# An antibody Fv against a Bacteroidota cupin

The surface covered by this antibody Fv lies on a cupin from Bacteroidota and consists mainly of strands, where nonpolar and charged side chains sit close together, with adjoining loops. No experiments were used: all structures and binding effects are computational predictions.

Target sequence: MNIEDHLKFKEGKPAVLTVRKTDQLTLLAIGLMKDQVLKKHKTAVPATLIVVKGAILFGLGGEKIPLTAHDVFQIPVNEIHHVKGMDSKNIFILLKENNTN

Starting Fv: VH: QVQLQQPGAELVKPGASVKLSCKASGYNFLIYWIHWVKQRPGRGLEWIGRIFSDDGETKYNEKFKSKATLTVDKPSSTAYMQLSSLTSEDSAVYYCARLTYYPNKGDDYWGQGTTVTVSS VL: QAVVTQESALTTSPGETVTLTCRSSTGSDGLIRFANWVQEKPDHLFTGLIGGTSKRVPGVPARFSGSLIGNKAALTITGAQTEDEAIYFCALFYNFQNVFGGGTKLTVL

Predicted starting complex, target first:
Amino acid sequence: MNIEDHLKFKEGKPAVLTVRKTDQLTLLAIGLMKDQVLKKHKTAVPATLIVVKGAILFGLGGEKIPLTAHDVFQIPVNEIHHVKGMDSKNIFILLKENNTN
Amino acid sequence: QVQLQQPGAELVKPGASVKLSCKASGYNFLIYWIHWVKQRPGRGLEWIGRIFSDDGETKYNEKFKSKATLTVDKPSSTAYMQLSSLTSEDSAVYYCARLTYYPNKGDDYWGQGTTVTVSS
Amino acid sequence: QAVVTQESALTTSPGETVTLTCRSSTGSDGLIRFANWVQEKPDHLFTGLIGGTSKRVPGVPARFSGSLIGNKAALTITGAQTEDEAIYFCALFYNFQNVFGGGTKLTVL
């Protein structure tokens, strides 16, 4: 599977691909065009963000964190965040660790 | 290759204002904060504030809110700090810096500083 | 009202390993703090050394390393050199503000 070939970039909404989902983890690929925003939200589980292509701004509270290709960022649990695409096409992986026993 | 260029010195009179420049090169200026820092001899470093280059959002140290105004000019990749109502307490070296504290973006770069002398 | 504490002075010799420390008064217990390190040489020459606690700024010699020791950030110089004589500041990003330590004067004799 090639992630970029399966992401459907379009105006209005981020592109989202479920790469893998089990009881233990959710693995998403997310595509953003320039200035597209993955809206503010928080996650109750540990999550890891990996930039595959382009550049994004990770918004965490009042902080704007630039992340570019090959950057890895650990998203704090229960912290409100959002993501904005900065290049023409941007791709990142989101790995969520679901509840453990 | 990341460079932040500042003028070396400014001599100004009490009560006046001065606008200090910080010209960035060698990186994508728009996606980073530019920070401003004051240094007086023997007094360490004081953080003044920061500005985000793309949208001009600012954060200030409360001590400096009435003293400093931060702006950017995107076409020239230049950040500015205006200091108002200058007194002898404003005589210092002022640095611009690209500071990133999160673990995956620890690329910090400093300008060479502008020495402001407020002379009566 | 965070206070960032550094040793005021340290003395070392060429070839020795020296560690400078940086501690926040409000963030040491169970919290990760990020420390950046900057070197000041004569004539106000500031050079960024370490960002994000442990990442060397490009071009910084490999003898400089940053780490977290317990709840304190540390700058370690492995095999100190005479040109490393300088003032070293740490800066913490704390509650969306930057707080600088008072600086450590390193003497290399």
């Amino acid at each position: 599977m090639n992630i970029e070939d399966h992401l459907k970039f379009k105006e209005g909404k981020p592109a989202v691909l479920t790469v893998r989902k089990t009881d233990q983890l959710t693995l998403l690929a997310i595509g953003l065009m320039k200035d597209q925003v993955l809206k503010k939200h928080k996650t109750a589980v540990p999550a890891t963000l990996i930039v595959v292509k382009g550049a994004i701004l990770f918004g965490l509270g009042g902080e704007k964190i630039p992340l570019t290709a090959h950057d890895v960022f650990q998203i704090p649990v229960n912290e409100i965040h959002h993501v904005k695409g900065m290049d023409s096409k941007n791709i990142f992986i989101l790995l969520k660790e679901n509840n453990t026993n | 290759q990341v460079q932040l260029q500042q003028p070396g010195a400014e001599l100004v009179k009490p009560g006046a204002s001065v606008k200090l420049s910080c010209k960035a090169s060698g990186y994508n200026f728009l996606i980073y904060w530019i920070h401003w820092v004051k240094q007086r001899p023997g007094r360490g470093l004081e953080w003044i504030g920061r500005i985000f280059s793309d949208d001009g959002e600012t954060k200030y140290n409360e001590k400096f809110k009435s003293k400093a105004t931060l702006t950017v000019d995107k076409p020239s990749s230049t950040a500015y700090m205006q200091l108002s109502s200058l007194t002898s307490e404003d005589s210092a070296v002022y640095y611009c810096a690209r500071l990133t504290y999160y673990p995956n973006k620890g690329d910090d770069y400093w300008g060479q500083g502008t020495t402001v002398t407020v002379s009566s | 009202q965070a206070v960032v504490t550094q040793e005021s002075a340290l003395t070392t010799s060429p070839g020795e390993t020296v560690t400078l420390t940086c501690r926040s008064s409000t963030g040491s217990d169970g919290l990760i703090r990020f420390a950046n390190w900057v070197q000041e040489k004569p004539d106000h020459l500031f050079t960024g050394l370490i960002g994000g606690t442990s990442k060397r700024v490009p071009g910084v010699p490999a003898r400089f390393s940053g780490s977290l020791i317990g709840n304190k950030a540390a700058l370690t110089i492995t095999g100190a050199q005479t040109e490393d004589e300088a003032i070293y500041f740490c800066a913490l990003f704390y509650n969306f503000q930057n707080v600088f330590g008072g600086g450590t004067k390193l003497t290399v004799l």

Residues are numbered sequentially along each chain, not by an antibody scheme. At the start, heavy-chain I31 and Y32 lay against target P66, while heavy-chain W33, F52, D55 and E57 surrounded target K64. Heavy-chain R50 and K105 formed salt bridges with target E63 and D71, respectively. Each mutant was made from, and compared with, the running best, initially the starting Fv.

## The strand from target G62 to P66

Heavy-chain Y32I + K59R left computed binding about the same, and the starting Fv was retained. Heavy-chain Y32 had rested on target P66, which isoleucine did not steadily reach. Heavy-chain R59 hydrogen-bonded to the backbone of target G62, which the lysine had only grazed. The loss and gain may have offset each other.

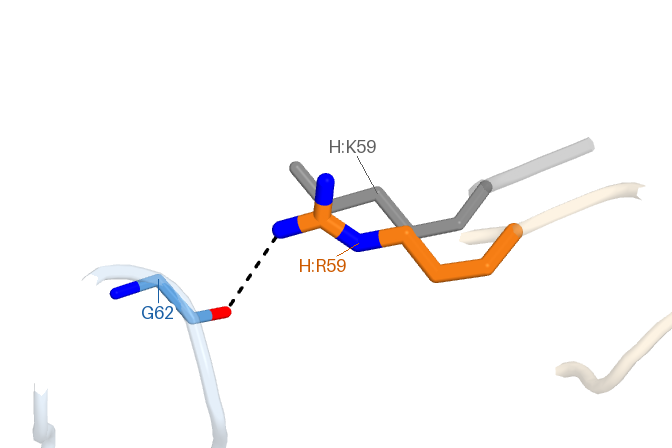
Heavy-chain K59R near target G62, with the old side chain in gray, the new one in orange and target residues in blue. Dashes in these pictures mark polar contacts in a single prediction; the description keeps to bonds found in a majority of the models.

With heavy-chain I31L + Y102H + P103L + N104Q, the modelled interaction was essentially unchanged, and the set was not kept. Heavy-chain L31 added target L57 to the P66 and M86 contacts of isoleucine. However, heavy-chain H102 largely lost the tyrosine's packing on target E63 and I65, and neither L103 nor Q104 beside it engaged the target. Heavy-chain W33 also lost its hydrogen bond to the target K64 backbone.

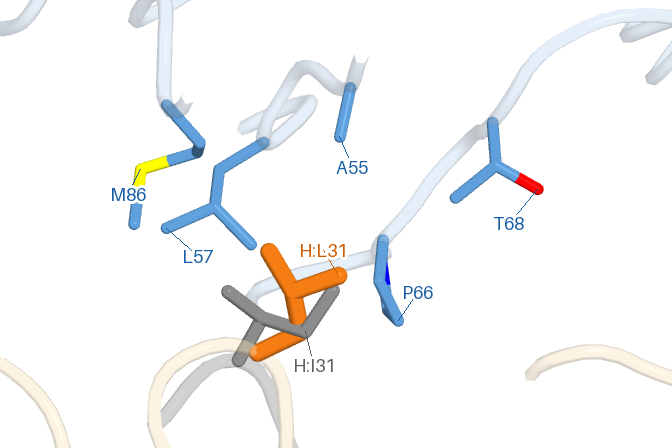
Heavy-chain I31L with target L57, P66 and M86.

Heavy-chain W33Y + light-chain F96L outperformed the starting Fv in silico and became the running best. Like tryptophan, heavy-chain Y33 packed against target K64 and hydrogen-bonded to its backbone. Light-chain L96 kept the phenylalanine's contact with target G62 but not with E63. Heavy-chain D54 gained packing on target M86, and heavy-chain Y102 on target L60. Smaller side chains may have let the Fv settle better, though neither mutation was tested alone.

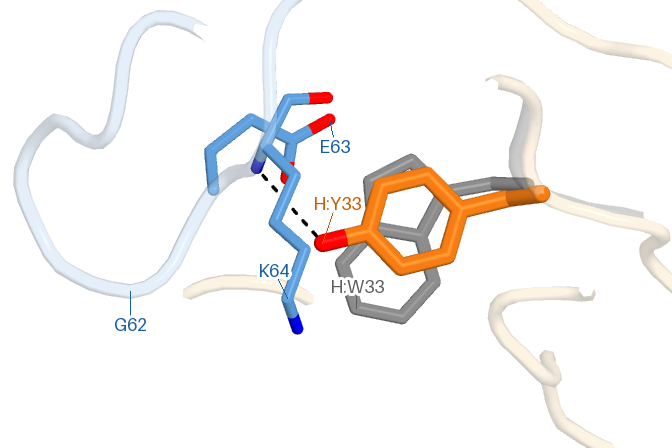
Heavy-chain W33Y with target G62, E63 and K64.

## The central strands and their flanks

Computed binding fell sharply with heavy-chain F52Y + E57V + Y102R + N104H, which was discarded. Previously, heavy-chain F52 had packed on target L57 and K64, heavy-chain E57 had paired with that lysine, and heavy-chain Y102 had covered target L60, E63, I65 and F73. Heavy-chain N104 had made only glancing contacts. The mutant could not be placed reliably on the target, so its contacts are unknown. Removing a salt bridge while putting a charge on a largely nonpolar patch is a plausible cause.

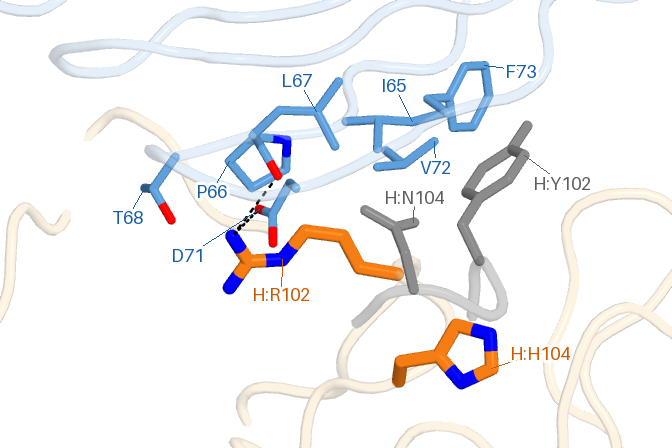
Heavy-chain Y102R + N104H with target I65, L67, D71 and F73.

Heavy-chain Y102M alone was expected to be a weaker binder and was not kept. Methionine still reached target I65 and F73 and added L67, but gave up L60 and E63. Contacts elsewhere also went, including a hydrogen bond from heavy-chain K105 to target T68. A flexible chain may support the CDR-H3 loop less well than a ring.

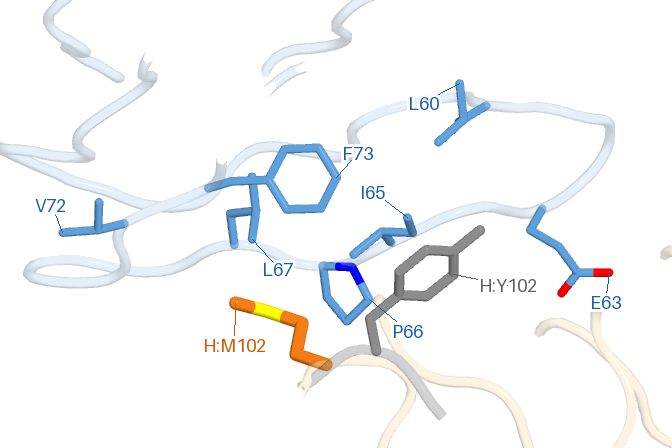
Heavy-chain Y102M with target L60, E63, I65, L67 and F73.

The modelled interaction also weakened with heavy-chain Y33G, so tyrosine stayed. Glycine, lacking a side chain, lost both the packing on target K64 and the hydrogen bond to its backbone. Neighbors shifted, and heavy-chain D54 formed a salt bridge with that lysine, apparently without replacing what the aromatic ring had supplied.

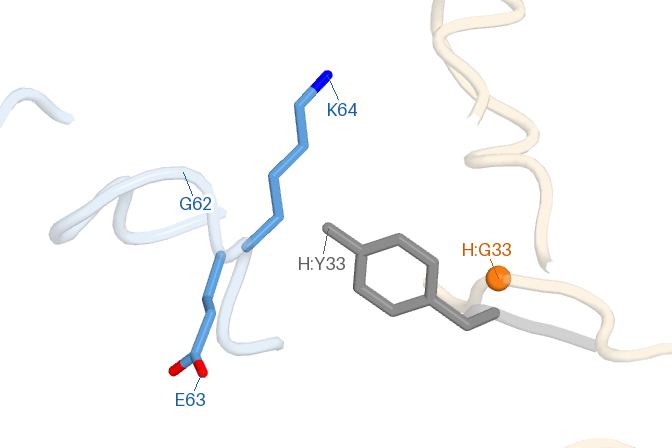
Heavy-chain Y33G with target G62, E63 and K64.

## The target L57–M86 patch and nearby charges

Heavy-chain I31T + R50N underperformed by a wide margin in silico and was dropped. The smaller, more polar threonine only brushed target P66 and M86, whereas isoleucine had packed on both and on L57. The short, neutral asparagine lost the arginine's salt bridge to target E63. Both losses probably mattered, and new hydrogen bonds to the target backbone at G62 and V72 did not make up for them.

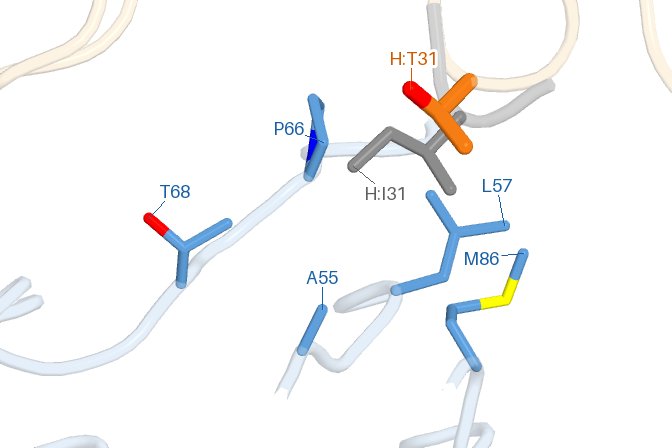
Heavy-chain I31T with target L57, P66 and M86.

For heavy-chain I31R + K105V, computed binding went down, and the running best stood. Heavy-chain R31 left the nonpolar patch of target L57, P66 and M86 for a salt bridge with target D87. Heavy-chain V105 made the opposite exchange, packing on target I65 and F73 in place of the lysine's bonds to T68 and D71. Exposed salt bridges compete with water and may repay lost packing poorly, but the two effects were not separated.

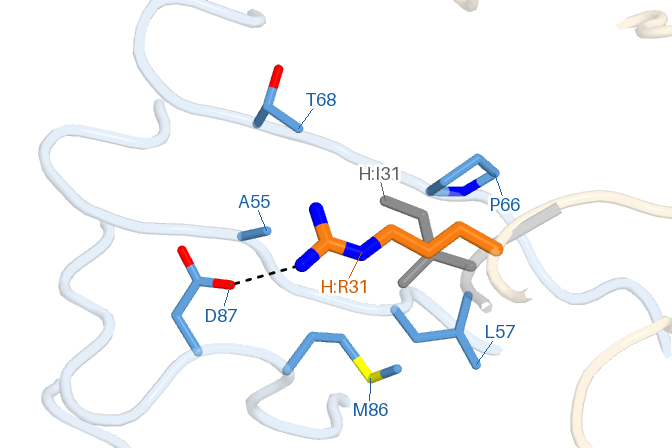
Heavy-chain I31R with target L57, P66, M86 and D87.

Heavy-chain F52M strengthened the modelled interaction and was carried forward. Methionine packed on target L57 and K64, just as phenylalanine had, and its flexibility may suit the space between them. The contacts do not explain the gain: heavy-chain Y102 lost target L60, and heavy-chain D54 approached the like charge of target D35.

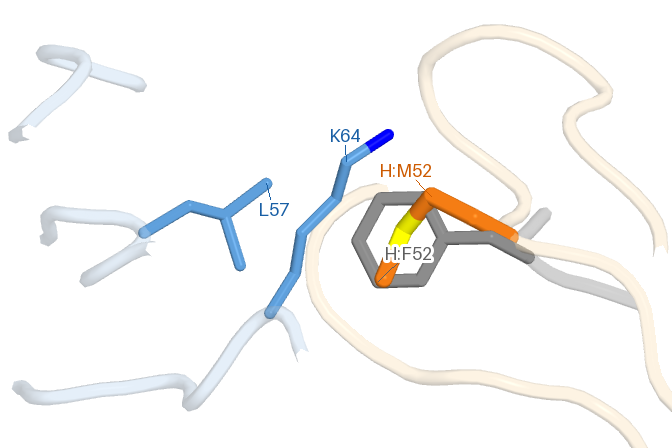
Heavy-chain F52M with target L57 and K64.

## CDR-H3 and its surroundings

Heavy-chain N104Q made little difference to computed binding and was not adopted. Asparagine had skimmed the target around P66, L67 and D71 to F73. The longer glutamine packed on target L67 and F73 and hydrogen-bonded to the V72 backbone. These additions may only have balanced the cost of immobilizing and desolvating a polar side chain.

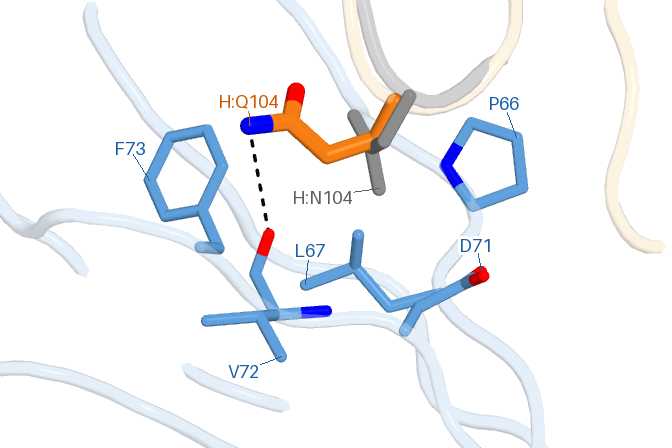
Heavy-chain N104Q with target L67, V72 and F73.

In silico, heavy-chain G106V performed on a par with the running best, and glycine was retained. Neither residue made lasting contact with the target. Indirectly, heavy-chain K105 lost its contacts with target P66 and T68, while light-chain L96 gained packing on target E63.

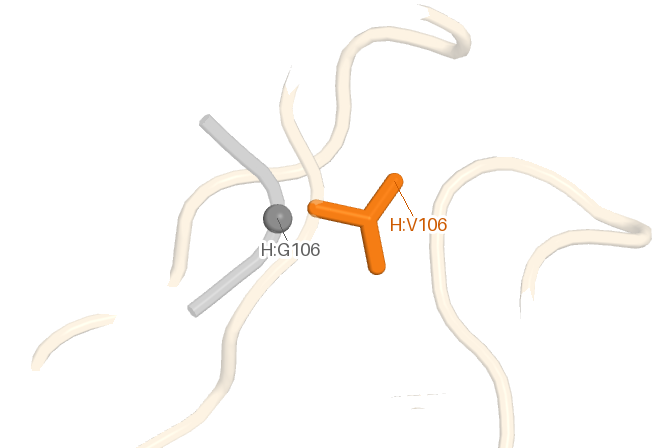
Heavy-chain G106V, with no target residue close enough to be drawn.

Heavy-chain Y33M + Y102G was expected to be a much weaker binder and was set aside. Heavy-chain Y33 had packed on target E63 and K64 and bonded to the K64 backbone, while heavy-chain Y102 had lain against target E63 and I65. No dependable binding orientation emerged without them. Together with the earlier single mutants, this suggested that both rings helped seat the Fv on this strand.

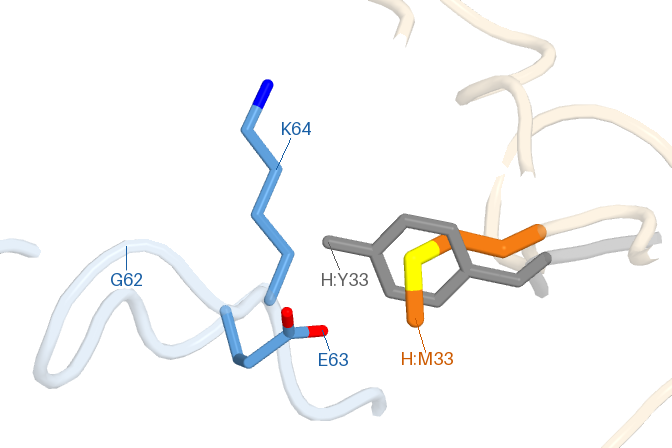
Heavy-chain Y33M with target G62, E63 and K64.

## Both chains around target E63

Computed binding went up with heavy-chain I31L + Y102H + light-chain A35V + F93K, which became the running best. Light-chain K93 replaced phenylalanine's packing on target E63 with a salt bridge, while light-chain position 35 remained out of contact. Heavy-chain L31 kept target L57 and M86 and exchanged P66 for A55. Heavy-chain H102 left target E63 and I65 to pack on P66 and hydrogen-bond to its backbone and to D71. Heavy-chain T100, Y101 and P103 gained packing along the strand, although heavy-chain K105 lost its contacts, including the salt bridge to target D71.

The same heavy-chain mutations had appeared in an earlier mutant with no net gain, in which the histidine hardly engaged the target. Context therefore seemed to matter, and no single mutation could be credited.

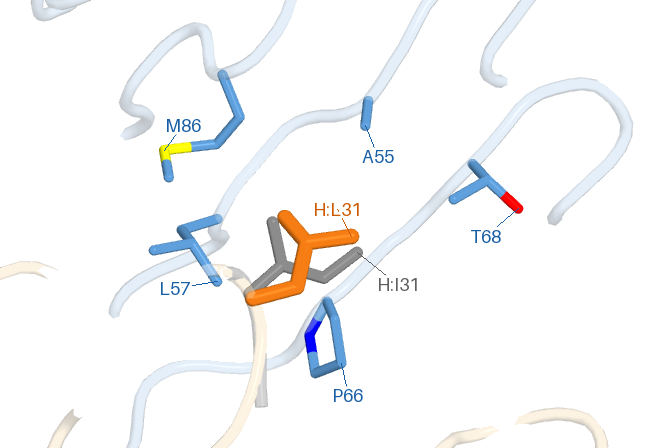
Heavy-chain I31L with target A55, L57, P66 and M86.

The combination heavy-chain Y32W + Y101M + light-chain L31R + K93N weakened the modelled interaction and was not kept. Heavy-chain W32 preserved the contact with target P66, and heavy-chain M101 moved from target I65 to E63. Light-chain R31 lost the leucine's packing on target L60, G61 and E79, and light-chain N93 lost the salt bridge to target E63. Heavy-chain H102 also stopped bonding to target D71. Light-chain R33 and heavy-chain K105 took over these two acidic partners, so lost packing may have contributed as much as altered charge pairing.

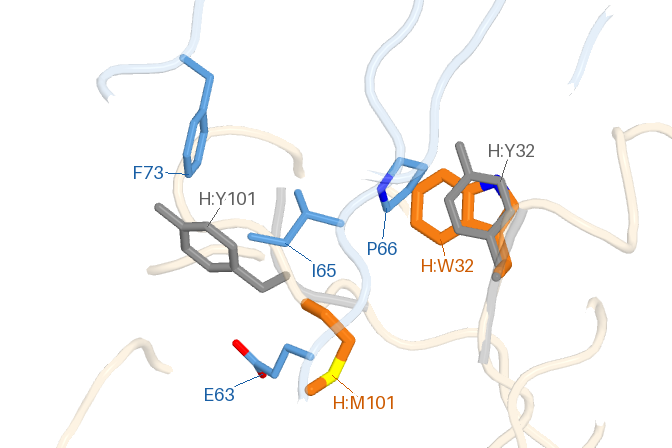
Heavy-chain Y101M + Y32W with target E63, I65, P66 and F73.

On its own, heavy-chain R50Q underperformed in silico, so arginine stayed. It had both paired with target E63 and hydrogen-bonded to the target G62 backbone, whereas glutamine only grazed E63. As with the earlier asparagine, a neutral amide appeared to lack the necessary reach and charge.

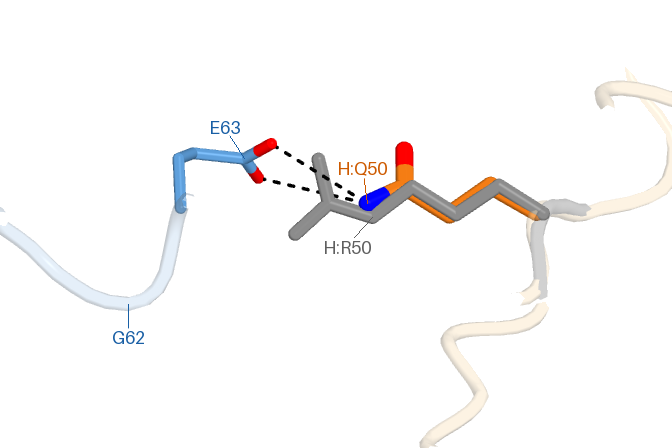
Heavy-chain R50Q with target G62 and E63.

Heavy-chain L30S + light-chain L96I lowered computed binding and was not adopted. Heavy-chain position 30 was marginal to target L57 and M86 with either residue. Light-chain L96 had packed on target G62, but isoleucine only skirted G61 to E63. Branching nearer the backbone may fit this loop less well, although an indirect effect of the serine could not be excluded.

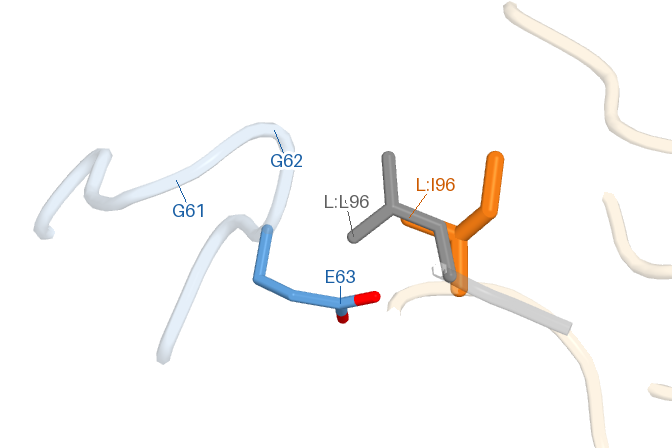
Light-chain L96I with target G61, G62 and E63.

## The resulting interface

The overall best carried heavy-chain I31L + W33Y + F52M + Y102H and light-chain A35V + F93K + F96L. It was expected to be a far stronger binder than the starting Fv, and its interface was predicted with confidence.

Final Fv: VH: QVQLQQPGAELVKPGASVKLSCKASGYNFLLYYIHWVKQRPGRGLEWIGRIMSDDGETKYNEKFKSKATLTVDKPSSTAYMQLSSLTSEDSAVYYCARLTYHPNKGDDYWGQGTTVTVSS VL: QAVVTQESALTTSPGETVTLTCRSSTGSDGLIRFVNWVQEKPDHLFTGLIGGTSKRVPGVPARFSGSLIGNKAALTITGAQTEDEAIYFCALKYNLQNVFGGGTKLTVL

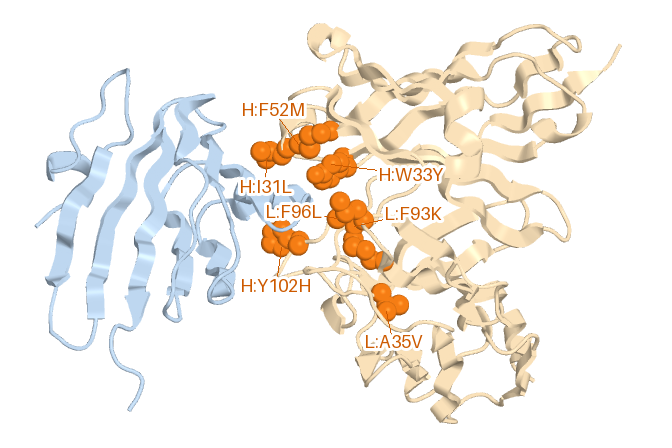
The final complex, with the target in pale blue, the Fv in pale orange and side chains differing from the start as orange spheres.

The predictions favored a binder that grips the target strand from E63 to P66 and matches its alternating charges. Target E63 was best served by long positive side chains, heavy-chain R50 and light-chain K93, with direct evidence for the arginine. Target K64 suited an aromatic hydrogen-bond donor at heavy-chain 33 and methionine at heavy-chain 52, alongside the acidic heavy-chain D55 and E57.

Around this core, the models favored leucine or isoleucine at heavy-chain 31 for target L57 and M86, and a polar ring, tyrosine or histidine, at heavy-chain 102. Leucines at light-chain 31 and 96 covered the target from L60 to G62, though their value was tested only in combinations.

The predictions argued against neutral amides at heavy-chain 50, the loss of the ring at heavy-chain 33 or 102 and, less directly, polar or charged residues at heavy-chain 31. Extra contacts alone, as at heavy-chain 104, did not ensure stronger computed binding.